Q: A tyrosine on a strand of the target, plasmid stabilization system protein ParE, meets all three binding loops of this nanobody. How do substitutions in the binder affect the interface?

Target: MSAASYRVVFAPEARDQLAELEATIAAAGARQTAVKYVDAIVTFCEQLESFPFRGVPRDDLLPGLRVTHYRGRTVIAYRVTGETVAVLGIYYGGQDYPASFQPDPDD

Starting binder: EVQLVESGGGLVQPGRSLTLSCAASGFTIRNSVLGWYRQAPGKQRELVAAILNSFAIYADSVKGRFTISRDNAKNSIYLQMNSLRPEDTALYYCAAFDLASRRAYWGQGTQVTVSS

Predicted structure:
């Protein structure tokens, strides 16, 4: 077997950011939408097990940093160290966050 | 108006300590990769330390002596510089790259001079 094996882990700050997003959407009265939206982001991050180098390198900002995007506006900051993909933070573009109060009609 | 303003530089003797501060206004540092850079006369600007959330990276020349930190409530970035050496003499800049807006911001710099 020669296929690379990576595992995705979430840093405490990334977990906090996901929890904050879920709580914010839920407080607006859309708890089921909040869970679904956060699950989609987590599922997207977990795909880095298979595509750990899909993100753009940003060693200019922080050595080892890679950045990818969920739906164009949610930024996923991560590092690959050995066979571990560490999700360091999840950052919401302005348009993505307000729109997350509405159900995605295709989801 | 977005600004980053450094302070805390000065003239110090070798072996002493300084704390640099960088106050941000016009944006929140919460969403940023934050860094301290320095430029000595006749040399290129180099990274000293960078931090994203609690994950920090240091230049080899400052590891164990310098500590970068952030205070989101005060919207401020710090560099604790211990065991200063003459080769640490430089103009020190703070920088922020806001990952949400994808914009970069730079301070004007504060001079640190380490001399007998």
């Amino acid at each position: 077997m020669s296929a690379a094996s990576y595992r995705v882990v979430f840093a405490p700050e990334a977990r906090d950011q996901l929890a904050e997003l879920e709580a914010t959407i839920a407080a607006a009265g859309a708890r089921q939408t909040a869970v679904k939206y956060v699950d989609a982001i987590v599922t997207f991050c977990e795909q880095l097990e298979s595509f750990p180098f899909r993100g753009v390198p940003r060693d200019d900002l922080l050595p080892g940093l890679r950045v990818t995007h969920y739906r164009g506006r949610t930024v996923i900051a991560y590092r690959v160290t050995g066979e571990t993909v560490a999700v360091l933070g999840i950052y919401y573009g302005g348009q993505d966050y307000p729109a997350s109060f509405q159900p995605d009609p295709d989801d | 108006e977005v600004q980053l303003v450094e302070s805390g530089g000065g003239l110090v003797q070798p072996g002493r300590s300084l704390t640099l501060s960088c106050a941000a206004s016009g944006f929140t540092i919460r969403n940023s990769v934050l860094g301290w850079y320095r430029q000595a006369p006749g040399k290129q600007r180099e990274l000293v330390a960078a931090i994203l959330n609690s994950f920090a990276i240091y230049a080899d020349s400052v590891k164990g002596r310098f500590t970068i930190s952030r205070d989101n409530a005060k919207n401020s970035i710090y560099l604790q510089m211990n065991s200063l050496r003459p080769e640490d003499t430089a103009l020190y800049y703070c920088a922020a790259f806001d990952l949400a807006s994808r914009r970069a911001y730079w301070g004007q710099g504060t001079q640190v001079t380490v001399s007998s």

A: That tyrosine is ParE's Tyr91, numbering each chain sequentially rather than by an antibody scheme. All structures and binding changes here are computed predictions, unconfirmed by measurement. Each trial builds on the baseline, the best design so far.

Q: What about lysine in place of Asn53, in CDR2?

A: Asn53 touches ParE's Glu13 and hydrogen-bonds to Tyr91 and the Leu88 backbone. The variant ranks far worse, with no reliable pose. Lysine is probably too long to recreate those bonds.

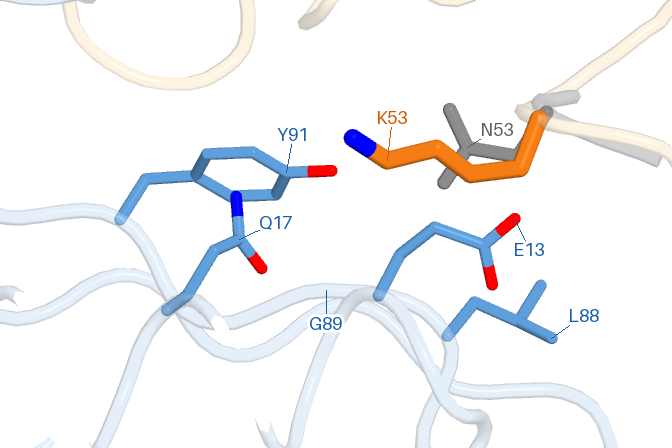
Lysine (orange) in place of Asn53 (gray), with target residues including Glu13, Leu88 and Tyr91 in blue. Only one of the repeated predictions is pictured each time, with dashes for its possible hydrogen bonds; the text counts only contacts that most of the models share.

Q: And glutamate in place of Leu99, in CDR3?

A: Leu99 rests against the target's Tyr91. The modelled interaction gets much weaker, and the binder's placement becomes uncertain. This hydrophobic patch likely resists a charge.

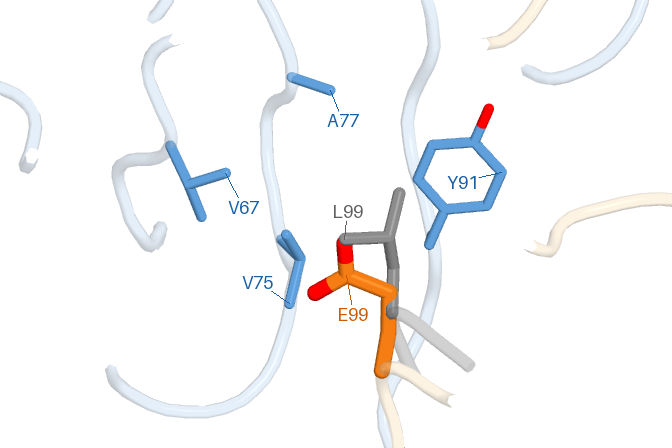
Glutamate in place of Leu99, overlaid on the baseline pose, near target Val67, Val75 and Tyr91.

Q: What about methionines in place of Leu52 and Leu99?

A: These leucines touch ParE's Leu88 and Tyr91, respectively. The pair probably ranks worse. Met52 reaches the target's Ala77, Leu88 and Tyr91, while Met99 retains Tyr91. Methionine's flexibility may offset the added contact.

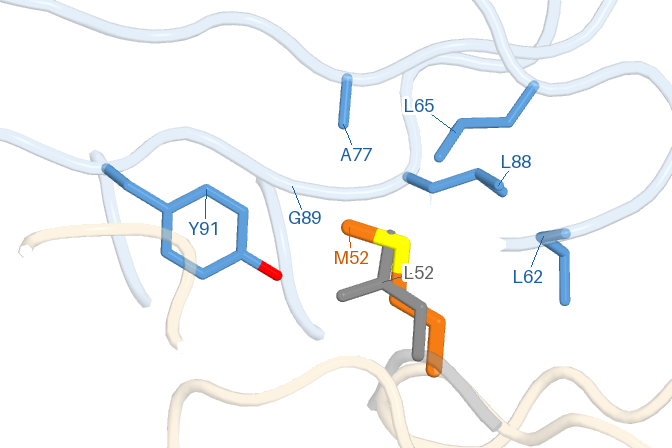
Methionine in place of Leu52, near target Ala77, Leu88 and Tyr91.

Q: How about serine in place of Asn31, with tyrosine in place of Phe97?

A: Asn31, in CDR1, meets ParE's Tyr91, and Phe97, in CDR3, meets Leu61. This ranks better and becomes the baseline. Both new residues keep the same partners, so the contacts don't explain the gain, and neither can be credited alone.

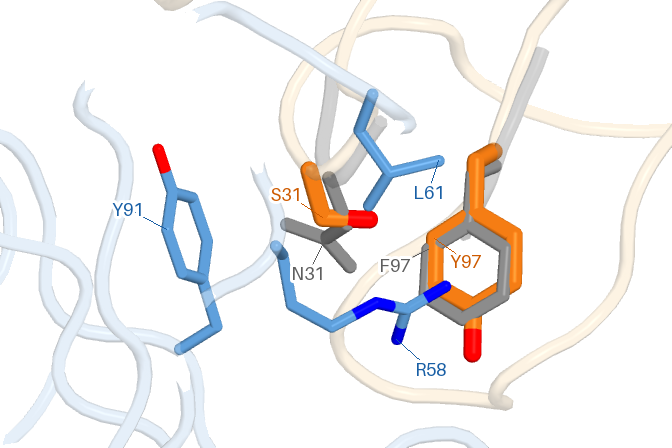
Serine in place of Asn31 and tyrosine in place of Phe97, with target Arg58, Leu61 and Tyr91.

Q: And valine in place of Leu99?

A: The leucine lies against ParE's Tyr91. With valine, the design ranks far worse and has no dependable pose. Hydrophobicity alone seems insufficient, and leucine's reach and shape may matter.

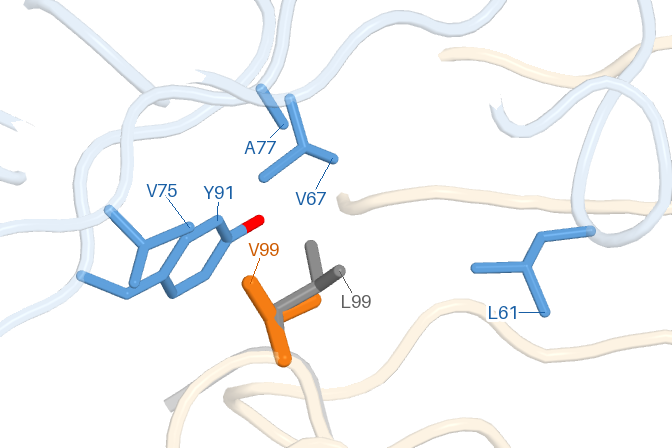
Valine in place of Leu99, near target Val67, Val75 and Tyr91.

Q: What does leucine in place of Val33 do?

A: Val33, in CDR1, sits against the target's loop residues Leu61 and Leu62. The modelled interaction gets far weaker. No convincing complex emerges, perhaps because the larger side chain crowds that loop.

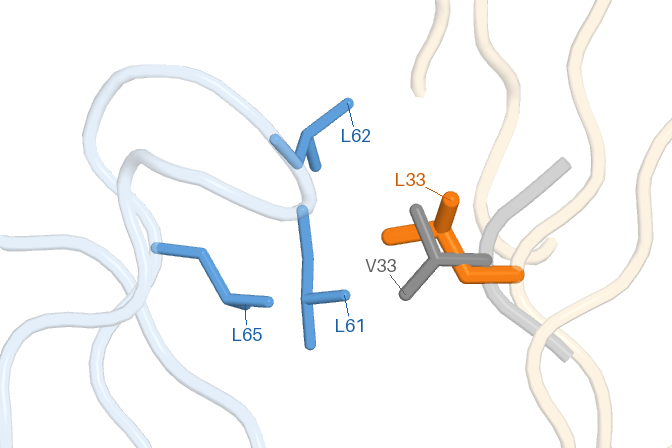
Leucine in place of Val33, beside target Leu61, Leu62 and Leu65.

Q: And leucine in place of Asn53?

A: Asn53 bonds to ParE's Tyr91 and Leu88 backbone. This substitution ranks far worse, leaving the pose uncertain. Leucine is similar in size, which points to the missing hydrogen bonds.

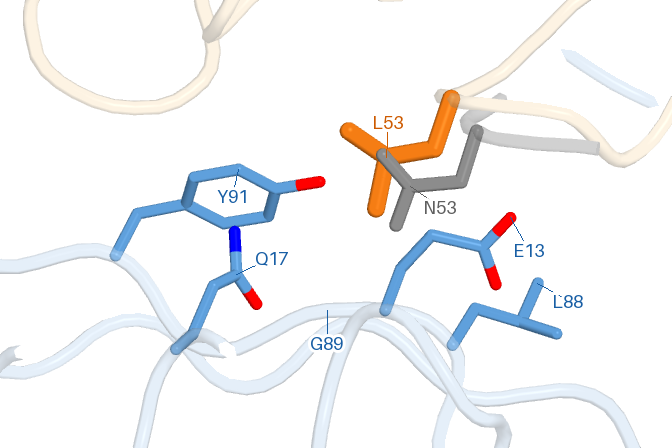
Leucine in place of Asn53, near target Glu13, Leu88 and Tyr91.

Q: What about aspartate in place of Asn53?

A: The amide makes those same bonds beside the target's Glu13. The modelled interaction gets much weaker, without a trustworthy pose. Aspartate keeps the shape, but its side chain cannot donate a hydrogen bond and may repel Glu13.

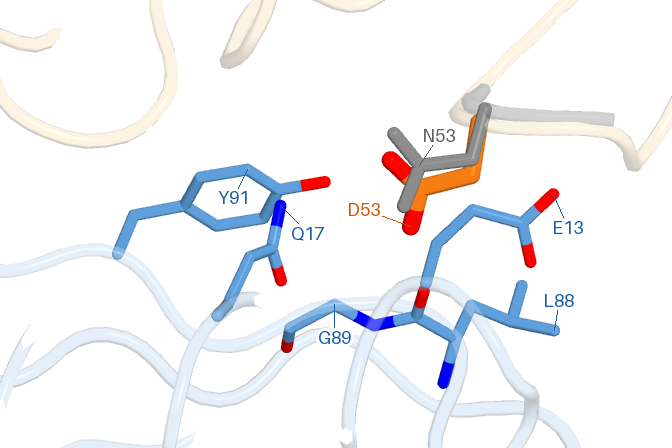
Aspartate in place of Asn53, overlaid on the baseline pose, near target Glu13, Leu88 and Tyr91.

Q: How does valine in place of Ser31 fare?

A: Ser31 touches ParE's Tyr91. The trial ranks worse. Valine keeps that contact and the binder's Tyr97 gains one with target Arg58, but the binder's Arg102 loses its hydrogen bond to target His69. The branched side chain may shift the fit.

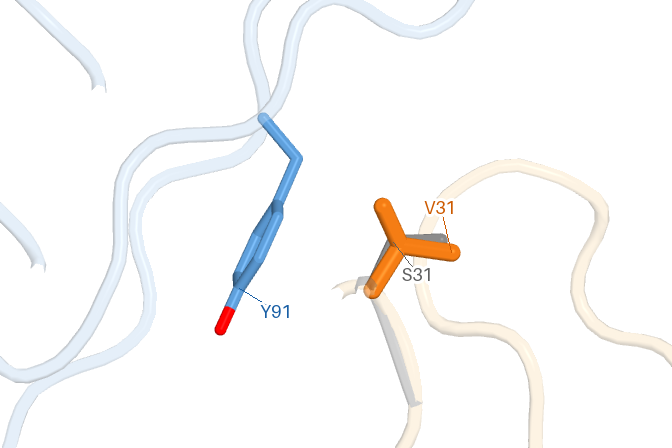
Valine in place of Ser31, beside target Tyr91.

Q: And glycine in place of Leu52, with phenylalanine in place of Arg102?

A: Leu52 contacts ParE's Leu88, while Arg102, in CDR3, touches and hydrogen-bonds to His69. The combination ranks far worse and cannot be placed reliably. Lost packing, the lost bond or both could be responsible.

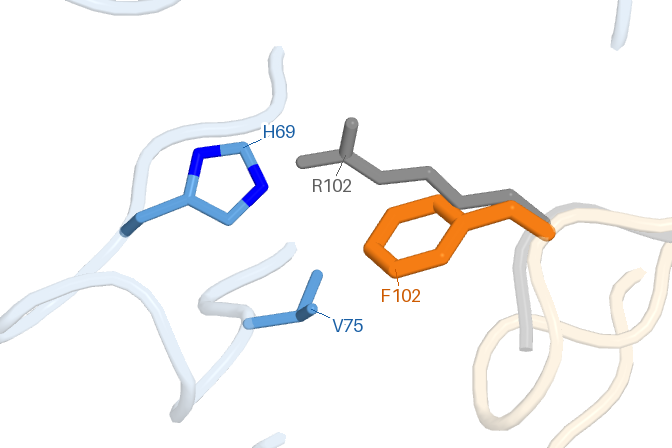
Phenylalanine in place of Arg102, overlaid on the baseline pose, near target His69 and Val75.

Q: What about lysine in place of Ser31, with serine in place of Asn53?

A: Both existing residues meet the target's Tyr91, and Asn53 also engages Glu13 and Leu88. The modelled interaction gets far weaker, and the pose is unresolved. Losing Asn53 could suffice, given the earlier trials, though lysine may contribute.

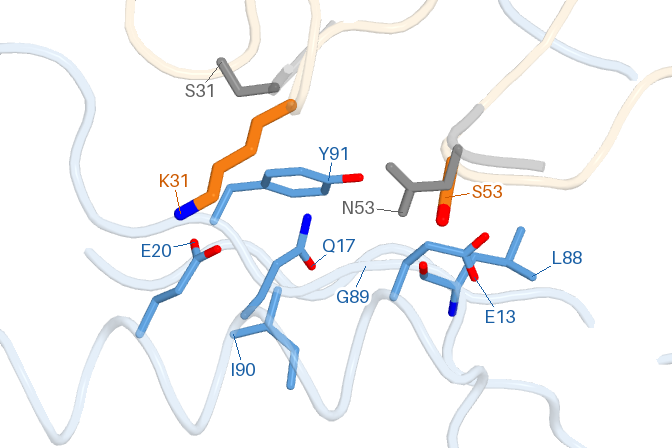
Lysine in place of Ser31 and serine in place of Asn53, overlaid on the baseline pose, near target Glu13, Leu88 and Tyr91.

Q: And valine in place of Ile57?

A: Ile57, in CDR2, leans on ParE's Leu62 and Pro63. The modelled interaction gets stronger, making this the baseline. Valine keeps both partners, so the contacts offer no explanation, though a smaller group may fit the loop more easily.

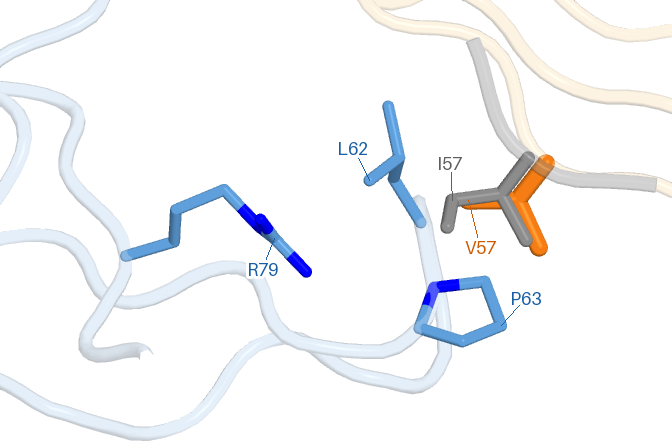
Valine in place of Ile57, near target Leu62, Pro63 and Arg79.

Q: What does tryptophan in place of Ala104 do?

A: Ala104, in CDR3, has no consistent contact with ParE. The variant ranks about the same, so alanine stays. Tryptophan reaches the target's Leu61, apparently for little net benefit.

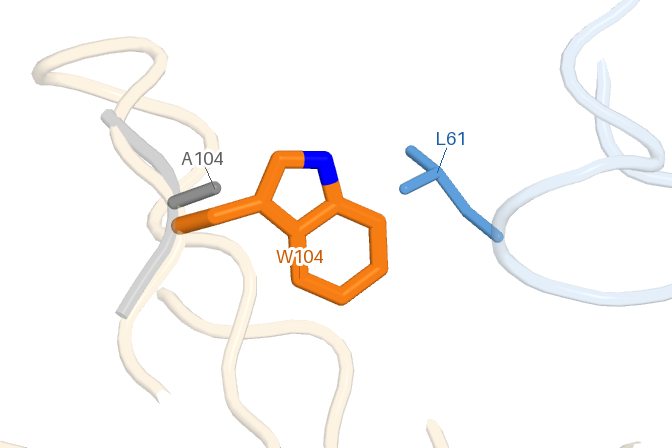
Tryptophan in place of Ala104, beside target Leu61.

Q: How about leucine in place of Ala100?

A: Ala100, also in CDR3, only grazes ParE's Tyr91 and Tyr92. The design ranks better and becomes the baseline. Leucine settles against both tyrosines and Gly93, while the binder's Tyr97 now touches and hydrogen-bonds to target Arg58. Fuller hydrophobic coverage and that bond plausibly both help.

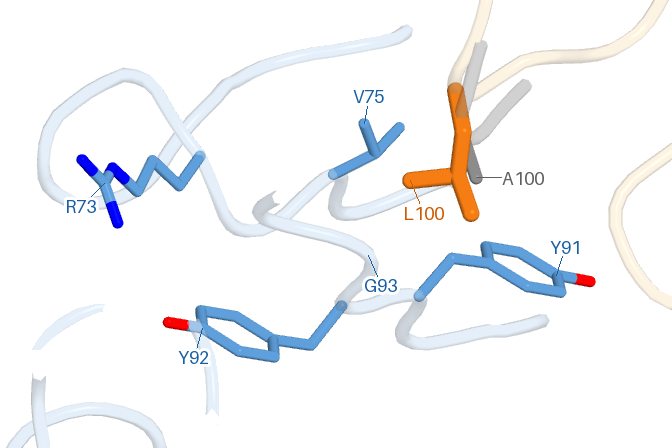
Leucine in place of Ala100, near target Tyr91, Tyr92 and Gly93.

Q: And lysine in place of Val33, with aspartate in place of Leu99?

A: Val33 contacts the target's Leu61 and Leu62, and Leu99 its Tyr91. This trial ranks far worse, yielding no credible pose. Both substitutions bring charge to nonpolar surfaces, a likely cost, but their effects cannot be separated.

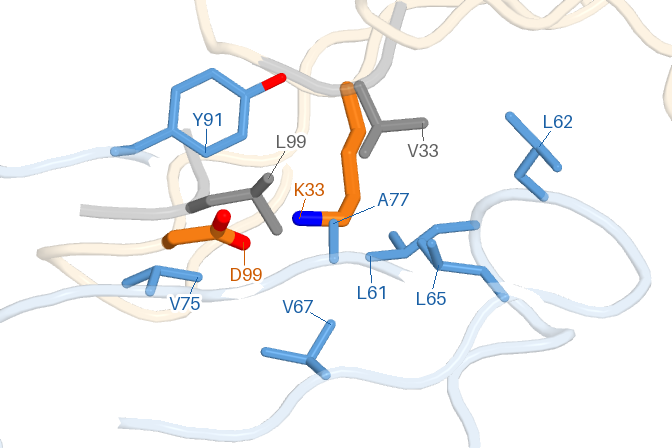
Lysine in place of Val33 and aspartate in place of Leu99, overlaid on the baseline pose, near target Leu61, Leu62 and Tyr91.

Q: What about alanine in place of Ser54?

A: Ser54, in CDR2, hydrogen-bonds to Glu13 on a ParE helix. The modelled interaction is essentially unchanged, and serine stays. Alanine still touches Glu13, suggesting that the bond adds little.

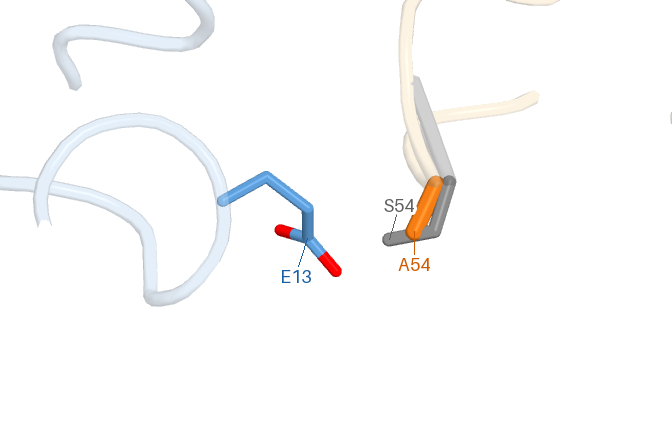
Alanine in place of Ser54, beside target Glu13.

Q: Which design ranks best overall?

A: The one carrying Ser31, Val57, Tyr97 and Leu100, which ranks far better than the start and has a confidently predicted interface.

Its sequence: EVQLVESGGGLVQPGRSLTLSCAASGFTIRSSVLGWYRQAPGKQRELVAAILNSFAVYADSVKGRFTISRDNAKNSIYLQMNSLRPEDTALYYCAAYDLLSRRAYWGQGTQVTVSS

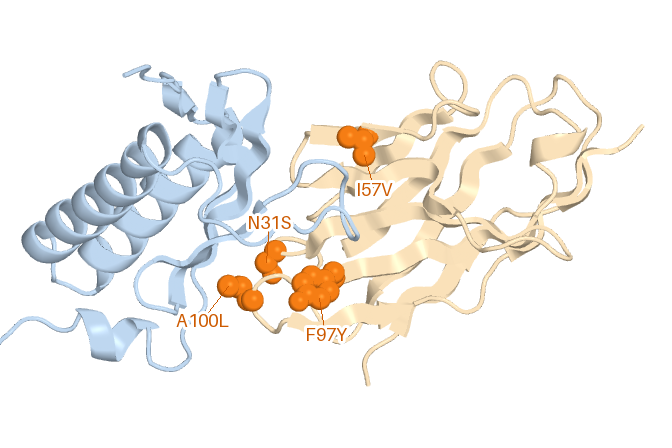
The whole final complex, with the target pale blue, the binder pale orange and side chains that differ from the start as orange spheres.

Q: So what does this target want from a binder?

A: The predictions favor close-fitting hydrophobic side chains around a precise polar anchor. That anchor is the binder's Asn53, whose neutral amide bonds to ParE's Tyr91 and Leu88 backbone. Leucines at binder positions 52, 99 and 100 surround that tyrosine, with a small serine at 31.

Against the target's loop from Arg58 to Pro63, they favor compact valines at binder positions 33 and 57. The binder's Tyr97 fits there too, though its benefit appears only jointly with Ser31. Its Arg102 bond to target His69 seems worth keeping, while positions 54 and 104 look more tolerant.

They argue against replacing Asn53, enlarging Val33, or shortening or charging Leu99, and against assuming that an extra contact makes a better design.